# Side-chain requirements of a minibinder for a Burkholderiales oxidoreductase domain protein

The target was an oxidoreductase molybdopterin-binding domain-containing protein from Burkholderiales, and the sequence used may represent just one domain. Its binding site combined a hydrophobic patch, an adjoining loop with accessible backbone groups, and a rim of charged residues.

Target sequence: MWRRRPWLFCAWALLFAAPLLHAQGQDAPLLKVVLADGRSQSFTRAQLDAIPTERAPARLRDGAPFTVTGVSVTTLLRLCGLDLSQNLGGGKVVGHALLARAADDYRAVFGLAEVDPHFGHPPLMVSWTNADGSPLSEKAGPVQLISTGESRPGRWVRQLQSLEVKSLP

Starting minibinder, 64 residues: SFLDFLLELLSIYPDFGGGEKIRKKMEKAVKEGNEKEARKLVKKYKKKERKAHKKLEKQEAAAQ

A model of the two together, with the target as the first chain:
């Protein structure tokens, strides 16, 4: 059983009061995306469920192939106003990173180019259901990141809370 | 709001058979500000999508 730091979101949850915590209870954010210019967008379960489902093959080194269902990070970034399919100019992509962060502050780092379709990488997928439509396990969910092109799960991020696009110094 | 999100999302909905009709109804619901109808139509779309994906899963399994 892996151990994670339990809870520390206090800053935004708490100025509070009750209304912010429960006013849109079923609309509580599950995932936050932050762009390099500081714009951010949160996704509720209802919003995630509304996105057309994408499917991508994956395979771990010692496992059988399987299908990941969910949404690609490429699509999520487009919905947040960063359309990587466009011509963004020279170093606008290759000098940026994508930081995935879990509930317990576990982190995985990718180049933004890894989710840019011009570079041809297998997708990074965000998933919140198993292939049969059932919810993810408590260890993985409610939302997880799967790097579908890799044979080892080290850059999978269970209990994913945020994706952040960063311009590196 | 959910309606603003759905409006943005409609640009990526696929143009396959039964989905196209529902997508156009979603556009109308968004323009009319009818969130209840929009949410109902999204559920209808996702149900059809799941059915189509189950068919693909069966075809993929049979091809092995």

All structures were computed, and every effect on binding is an estimate drawn from them that has not been tested by experiment.

In the starting complex, the binder's first helix laid F2, F5, L9 and I12 across a surface that included target F43, A50, I51 and L79. The following binder loop covered target P52, while the third helix directed K46 and E49 toward target residues D49 to T53. In each round, a script introduced mutations into the template, meaning the best design so far. Residues belong to the binder unless identified as the target's.

## The target's central loop and its surroundings

Round 1 introduced E49→Y, which underperformed in silico and was discarded. The third-helix glutamate had hydrogen-bonded to the backbone and side chain of target T53, whereas tyrosine only rested against target P52. Binder H53 also lost contact with target T53. A bulky ring may have fitted poorly where a slimmer, polar side chain had met the loop.

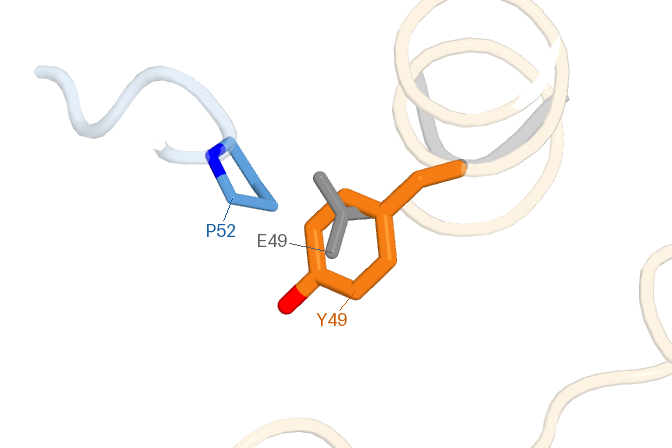
E49→Y near target P52, with the old binder laid onto the new pose, the old side chain in gray, the new in orange and target residues in blue. Here and below, any dashes link polar atoms that lie close in one sampled model; the text follows the consensus of the predictions, so the two can differ.

In round 2, F2→Y + E49→Q + E57→L scored level with the template, which was retained. The pose shifted, moving position 2 from target A50 to A46, and neither Q49 nor L57 held a steady contact. Losing the bonds to target T53 was therefore not always costly, perhaps because a new salt bridge between R39 and target D27 compensated here.

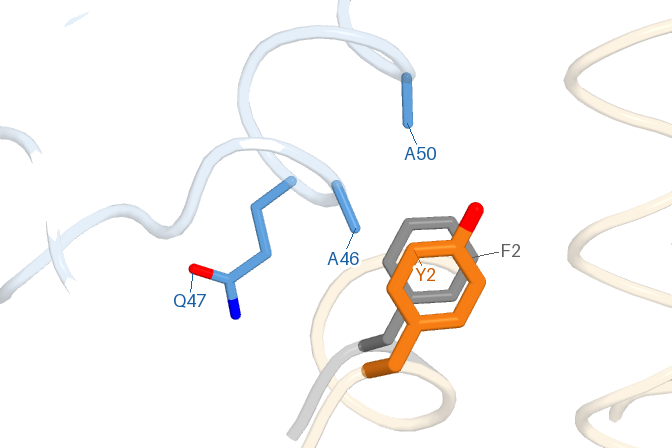
F2→Y with target A46, Q47 and A50, the old binder superimposed on the new pose.

The predicted effect of G19→F in round 3 was positive, and this variant became the template. Neither residue at this loop position made a lasting contact with the target. Elsewhere, F16 settled against target P52, R39 paired with target D27 and R50 reached target D132, while I12 left target P52 and Y13 lost its bond to the backbone of target A50. Replacing a flexible glycine may have reshaped the loop and helped indirectly.

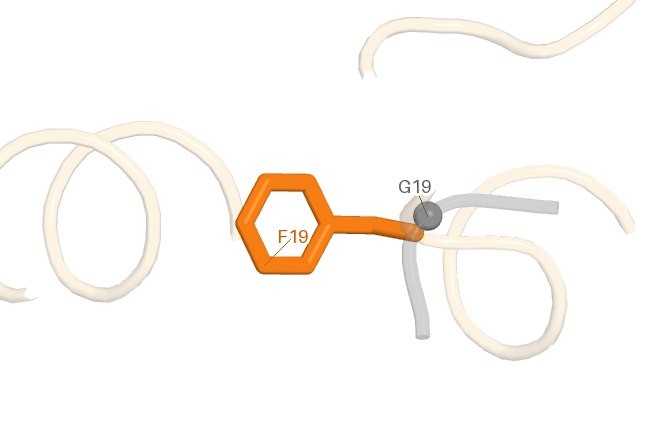
G19→F, with no target residue near enough to be drawn.

Round 4 tested K46→R, whose predicted effect was neutral, so the template stood. Like lysine, arginine donated hydrogen bonds from the third helix to the backbone of target D49 and I51, although the bond to target T53 disappeared. Either cationic side chain appeared able to serve those backbone carbonyls.

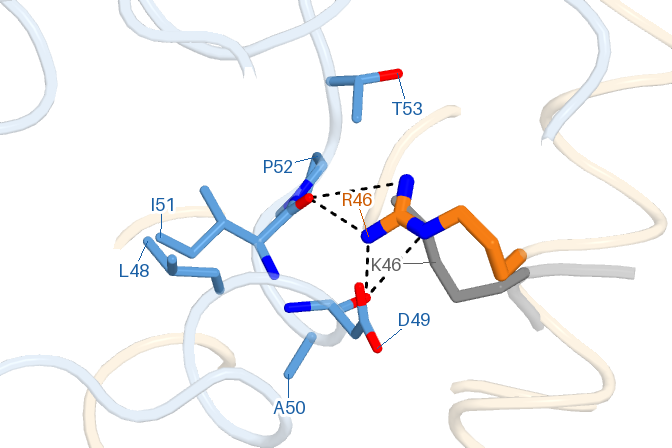
K46→R beside the target segment from L48 to T53.

## The hydrophobic patch and its charged rim

With F5→Q + Y13→F + V42→L in round 5, the modelled interface deteriorated sharply, and the mutations were dropped. No reliable pose emerged. In the template, F5 had nestled against target F43, Q47 and I51, Y13 against target P52, and V42 against target A50. A polar amide would plausibly replace the F5 ring poorly, but the three effects could not be separated.

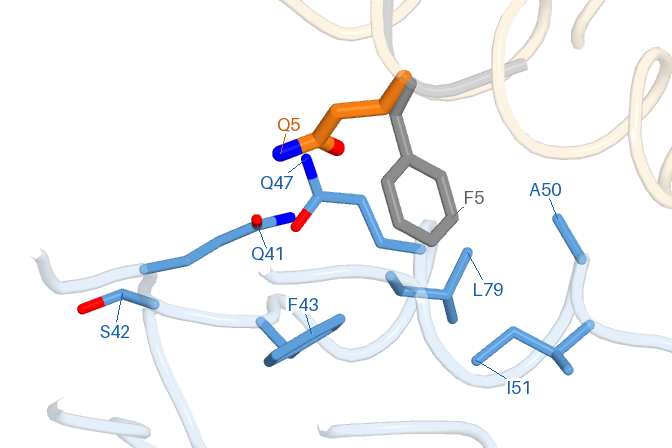
F5→Q near target F43, Q47 and I51, the variant overlaid on the earlier design's pose.

Round 6, E57→Q, left the score essentially unchanged and was not adopted. Both side chains merely grazed target R55 and A131 from the far end of the third helix, suggesting that the charge there contributed little.

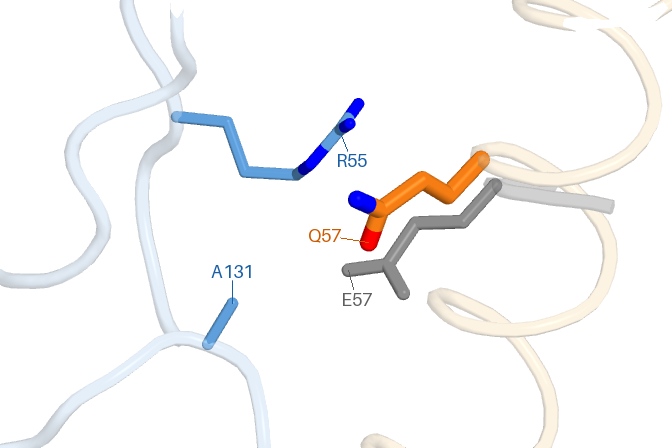
E57→Q alongside target R55 and A131.

In round 7, F5→P + E8→R + E60→Q was far inferior by the score and was rejected. The binder could not be placed with confidence. Proline removed the aromatic ring at position 5 and, lacking a backbone NH, may also have distorted the first helix. E8 had only brushed target L79, whereas E60 had formed a salt bridge with target R55 that neutral glutamine could not reproduce.

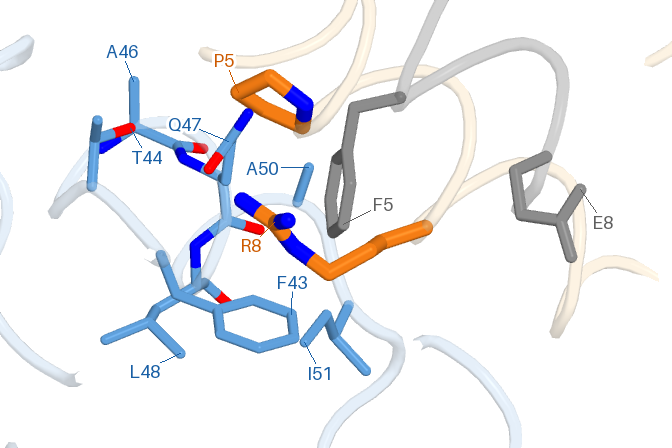
F5→P and E8→R with target F43, Q47, A50 and I51, the variant placed on the earlier design's pose.

Round 8 combined I12→E + K46→R + H53→Y, which outperformed the template in silico and replaced it. Isoleucine had simply leaned on target R78 and L79, whereas E12 formed a salt bridge with that arginine and still touched the leucine. On the third helix, Y53 kept the histidine's contact with target R55 and added a hydrogen bond to the backbone of target T53.

R46 preserved the backbone bonds to target D49 and I51, while the salt bridge between E60 and target R55 was lost. Because K46→R alone had been neutral, the gain probably came from the new polar pairings at position 12, position 53 or both, although neither was isolated.

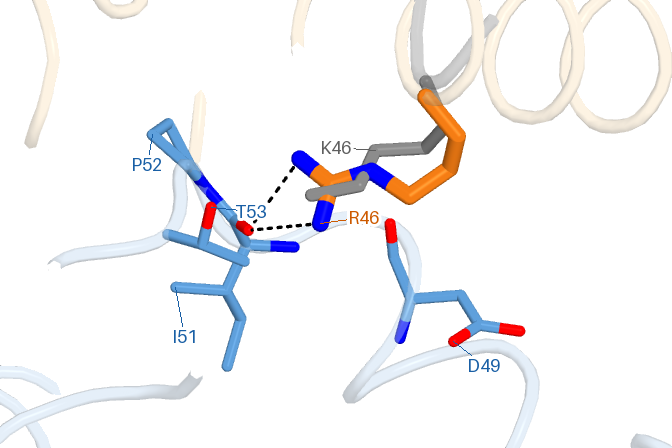
K46→R with target D49, I51, P52 and T53.

## The packing faces of the first and third helices

The predicted effect of K25→E + Y45→L + A62→K in round 9 was strongly negative, and the template was kept. Y45, on the third helix, had lain against target P52, but leucine made no stable contact, and F16 also left that proline. Position 25 in the second helix and position 62 near the C-terminus engaged the target neither before nor after, so the contacts did not reveal their roles.

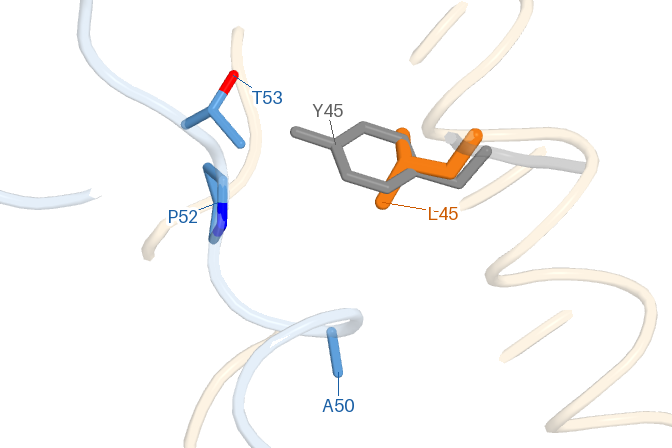
Y45→L with target A50, P52 and T53.

Round 10 brought S1→N + F5→M + F16→H, which underperformed badly in silico and was set aside. Its binding pose was uncertain. S1 had scarcely reached target Q47, but the phenylalanines had covered the hydrophobic patch and target P52. Flexible methionine, though nonpolar, may have been a poor substitute for a flat ring at position 5, but the accompanying mutations left this unproven.

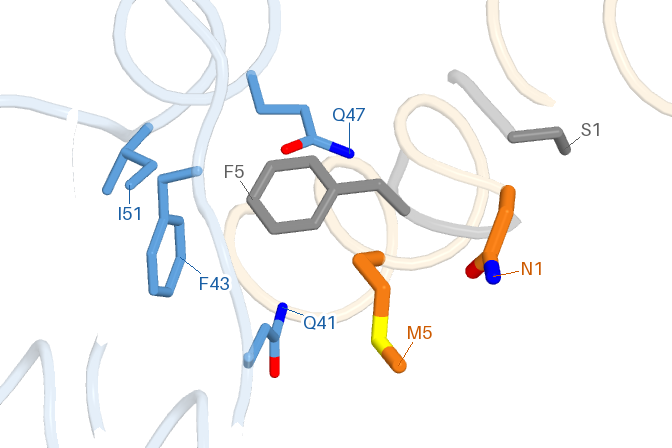
F5→M and S1→N near target Q41, F43, Q47 and I51, the variant overlaid on the earlier design's pose.

In round 11, R39→F proved far inferior by the score and was not kept. The salt bridge from the third helix to target D27 gave way to packing against target A46, Q47 and A50. The binder shifted, separating E12 from target L79 and F16 from target P52. The new hydrophobic contacts apparently did not make up for the lost charge pair and the displacement.

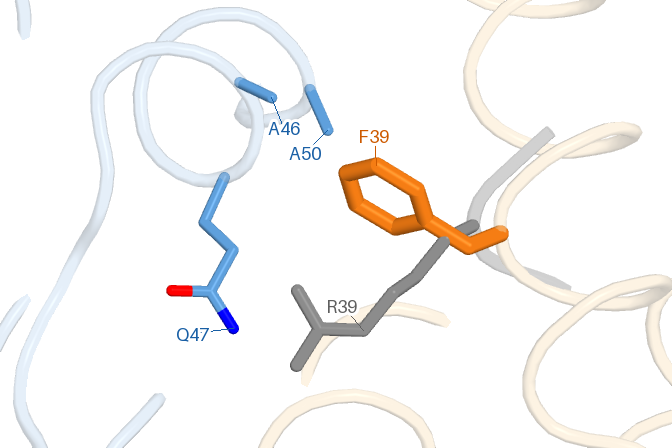
R39→F with target A46, Q47 and A50, the old binder superimposed on the new pose.

Round 12 examined Y45→L alone, and the modelled interface deteriorated, leaving the template in place. Positions 45 and 16 again lost target P52, although E12 now touched it and Y13 bonded to the backbone of target A50. Aromatic rings stack well on proline, and the shorter leucine probably could not supply that contact. The loss was smaller than in round 9, implying that K25→E, A62→K or both had added to it there.

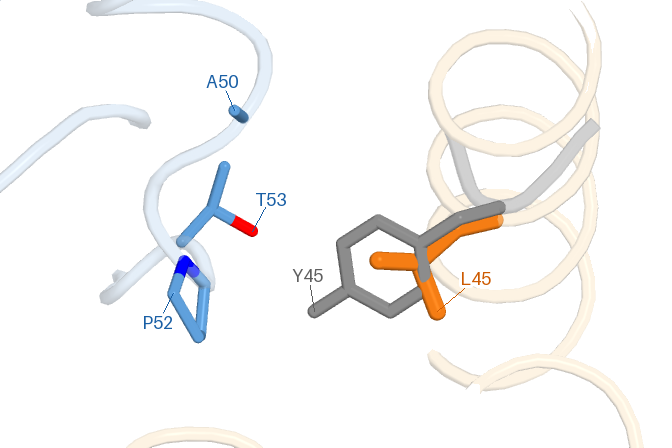
Y45→L beside target A50, P52 and T53.

For F2→S + F5→D + Y13→M in round 13, the predicted effect was strongly negative, and the variant was discarded. No dependable complex was obtained. The mutations removed aromatic rings that had covered target A46 and Q47, the patch around target F43, and target P52. Aspartate at position 5 seemed particularly unsuitable, since burying a charge against nonpolar groups is costly, but its share was not isolated.

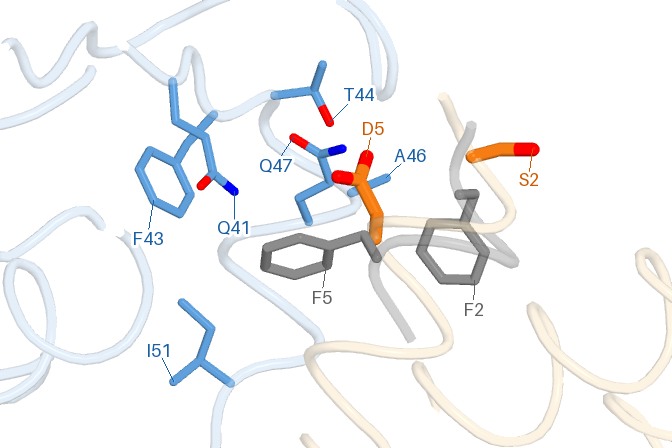
F5→D and F2→S near target F43, A46, Q47 and I51, the variant placed on the earlier design's pose.

Round 14 tested E8→L + R39→E + E49→Q, which was inferior by the score and was not carried forward. L8 gained a contact with target L79, but E39 lost the salt bridge to target D27, whose charge it now shared. Q49 bonded to the side chain of target T53 but no longer to its backbone, and R46 lost its backbone bonds to target D49 and I51. Together, these polar losses presumably outweighed the added packing.

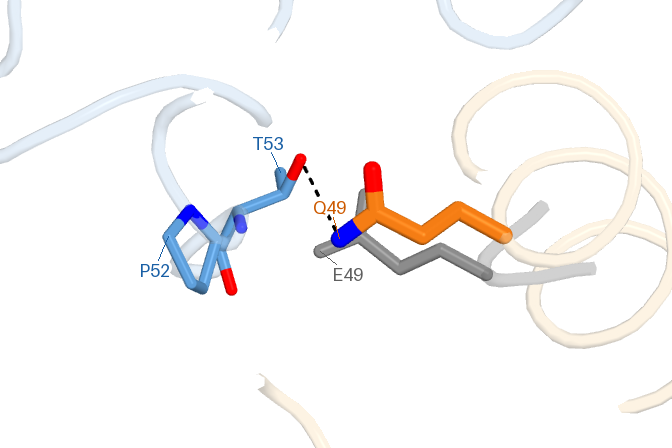
E49→Q next to target P52 and T53.

With F5→Y in round 15, the modelled interface deteriorated severely, and phenylalanine was retained. One added hydroxyl was enough to leave the binder without a credible pose. The surface formed by target F43, Q47 and I51 may have offered that group neither room nor a hydrogen-bond partner. This single mutation showed that a change at position 5 could alone cause a loss like those of rounds 5, 7, 10 and 13.

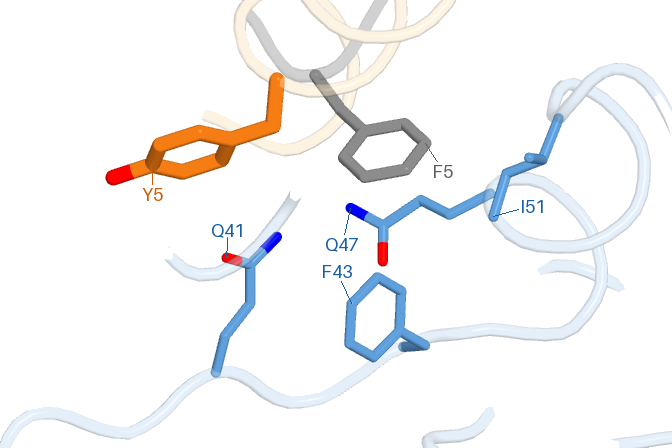
F5→Y with target Q41, F43, Q47 and I51, the variant overlaid on the earlier design's pose.

## Around target P52 and the edge of the interface

In round 16, Y13→A + Y45→F + E49→M underperformed by a wide margin in silico and was rejected. The tyrosines had contacted target P52, and E49 had bonded to target T53. In a shifted pose, their replacements instead met target F9, W12 and F16, in a hydrophobic stretch near the target's N-terminus. Removing polar groups and a ring may have left a nonpolar face with less preference for the original site.

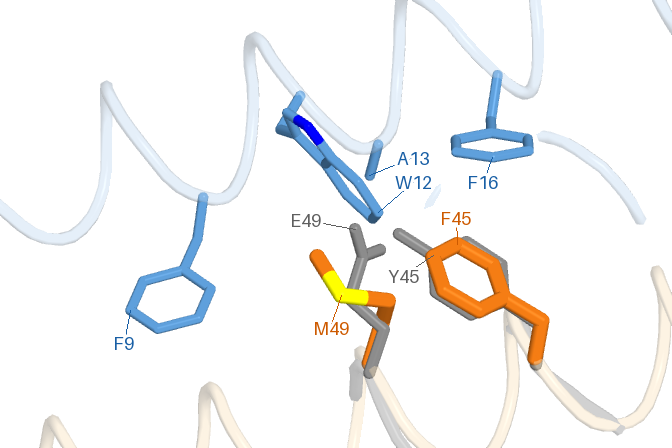
E49→M and Y45→F with target F9, W12, A13 and F16, the old binder superimposed on the new pose.

Round 17, F16→M + V42→L + E49→F, was far inferior by the score, so the template remained. The pose could not be established reliably. Phenylalanine had no means of reproducing the glutamate's hydrogen bonds to target T53, leucine may have crowded target D49 and A50, and methionine replaced a ring beside target P52. No one mutation could be assigned the loss.

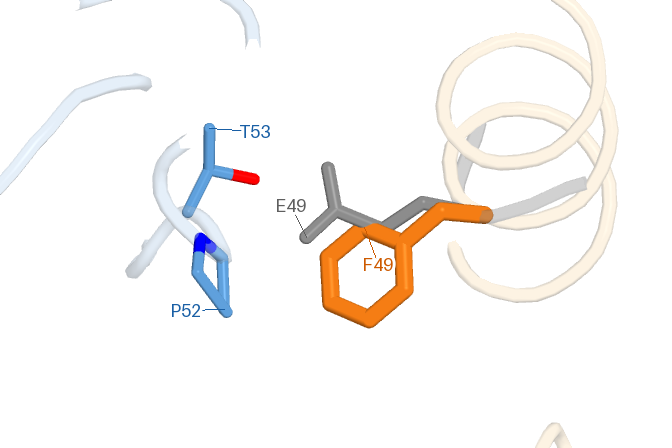
E49→F near target P52 and T53, the variant placed on the earlier design's pose.

The predicted effect of E60→H in round 18 was negligible, and the mutation was not adopted. Near the end of the third helix, E60 had already lost its salt bridge to target R55 in round 8, and histidine likewise found no steady partner.

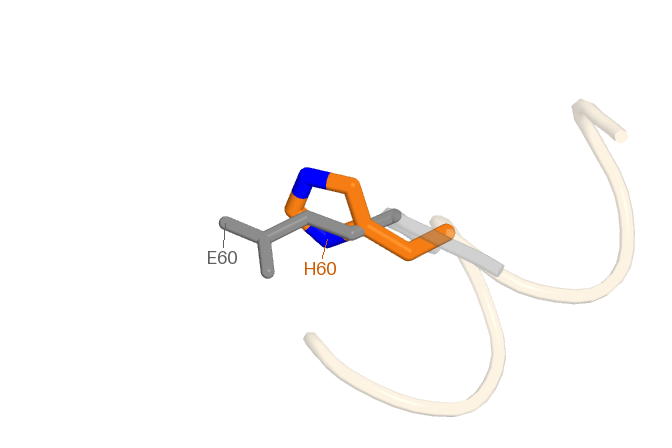
E60→H, with no target residue close enough to be shown.

In round 19, F16→E performed on a par with the template in silico and did not displace it. This loop position lost its contact with target P52, but L9 and E12 now touched the proline, possibly in compensation. The F16 contact thus appeared dispensable, which made it an unlikely sole explanation for the gain in round 3 or the loss in round 12.

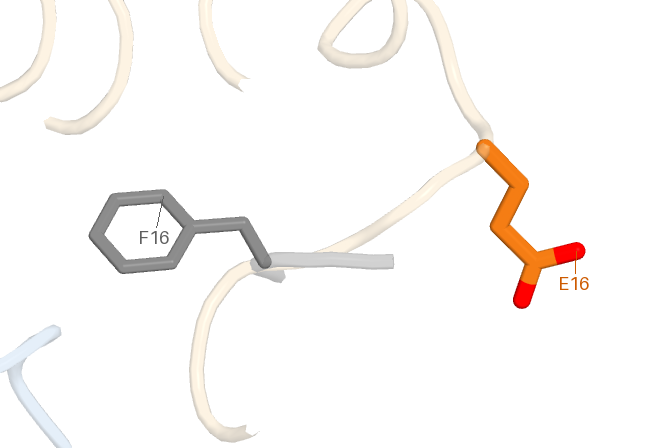
F16→E, with the old binder laid onto the new pose and no target residue near enough to be drawn.

## The interface as a whole

The best design was the template established in round 8, carrying I12→E + G19→F + K46→R + H53→Y. It was superior to the starting binder by the score, and its interface was predicted with confidence.

Final sequence: SFLDFLLELLSEYPDFGGFEKIRKKMEKAVKEGNEKEARKLVKKYRKKERKAYKKLEKQEAAAQ

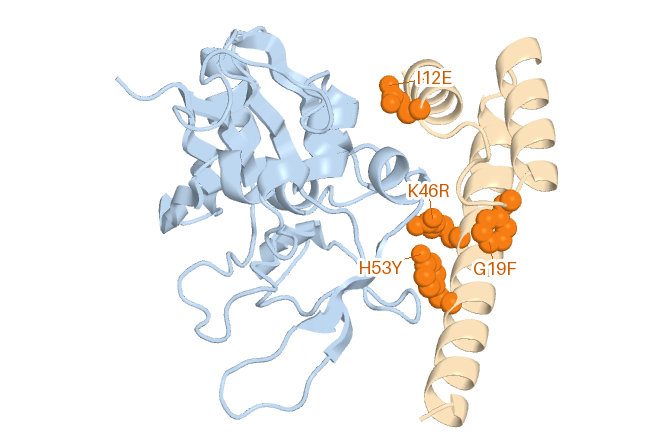
The final complex, with the target in pale blue, the binder in pale orange and side chains that differ from the start as orange spheres.

The predictions favored, most clearly, phenylalanine at position 5 against target F43, Q47 and I51, together with tyrosine at position 45 on target P52. Around this packing, they favored complementary polar groups: R39 opposite target D27, lysine or arginine at position 46 for the backbone of target D49 and I51, and E49 for target T53, although glutamine was tolerated there in one combination. E12 opposite target R78 and Y53 beside target T53 and R55 were favored as part of a set, while F19 appeared to help without touching the target.

Positions 16, 57 and 60 tolerated the single substitutions tried. The predictions argued against replacing F5, even with tyrosine, exchanging Y45 for leucine, or giving up the positive charge at position 39. They also disfavored the variants with aromatic or hydrophobic side chains at position 49, where the target's loop offered hydrogen-bond partners.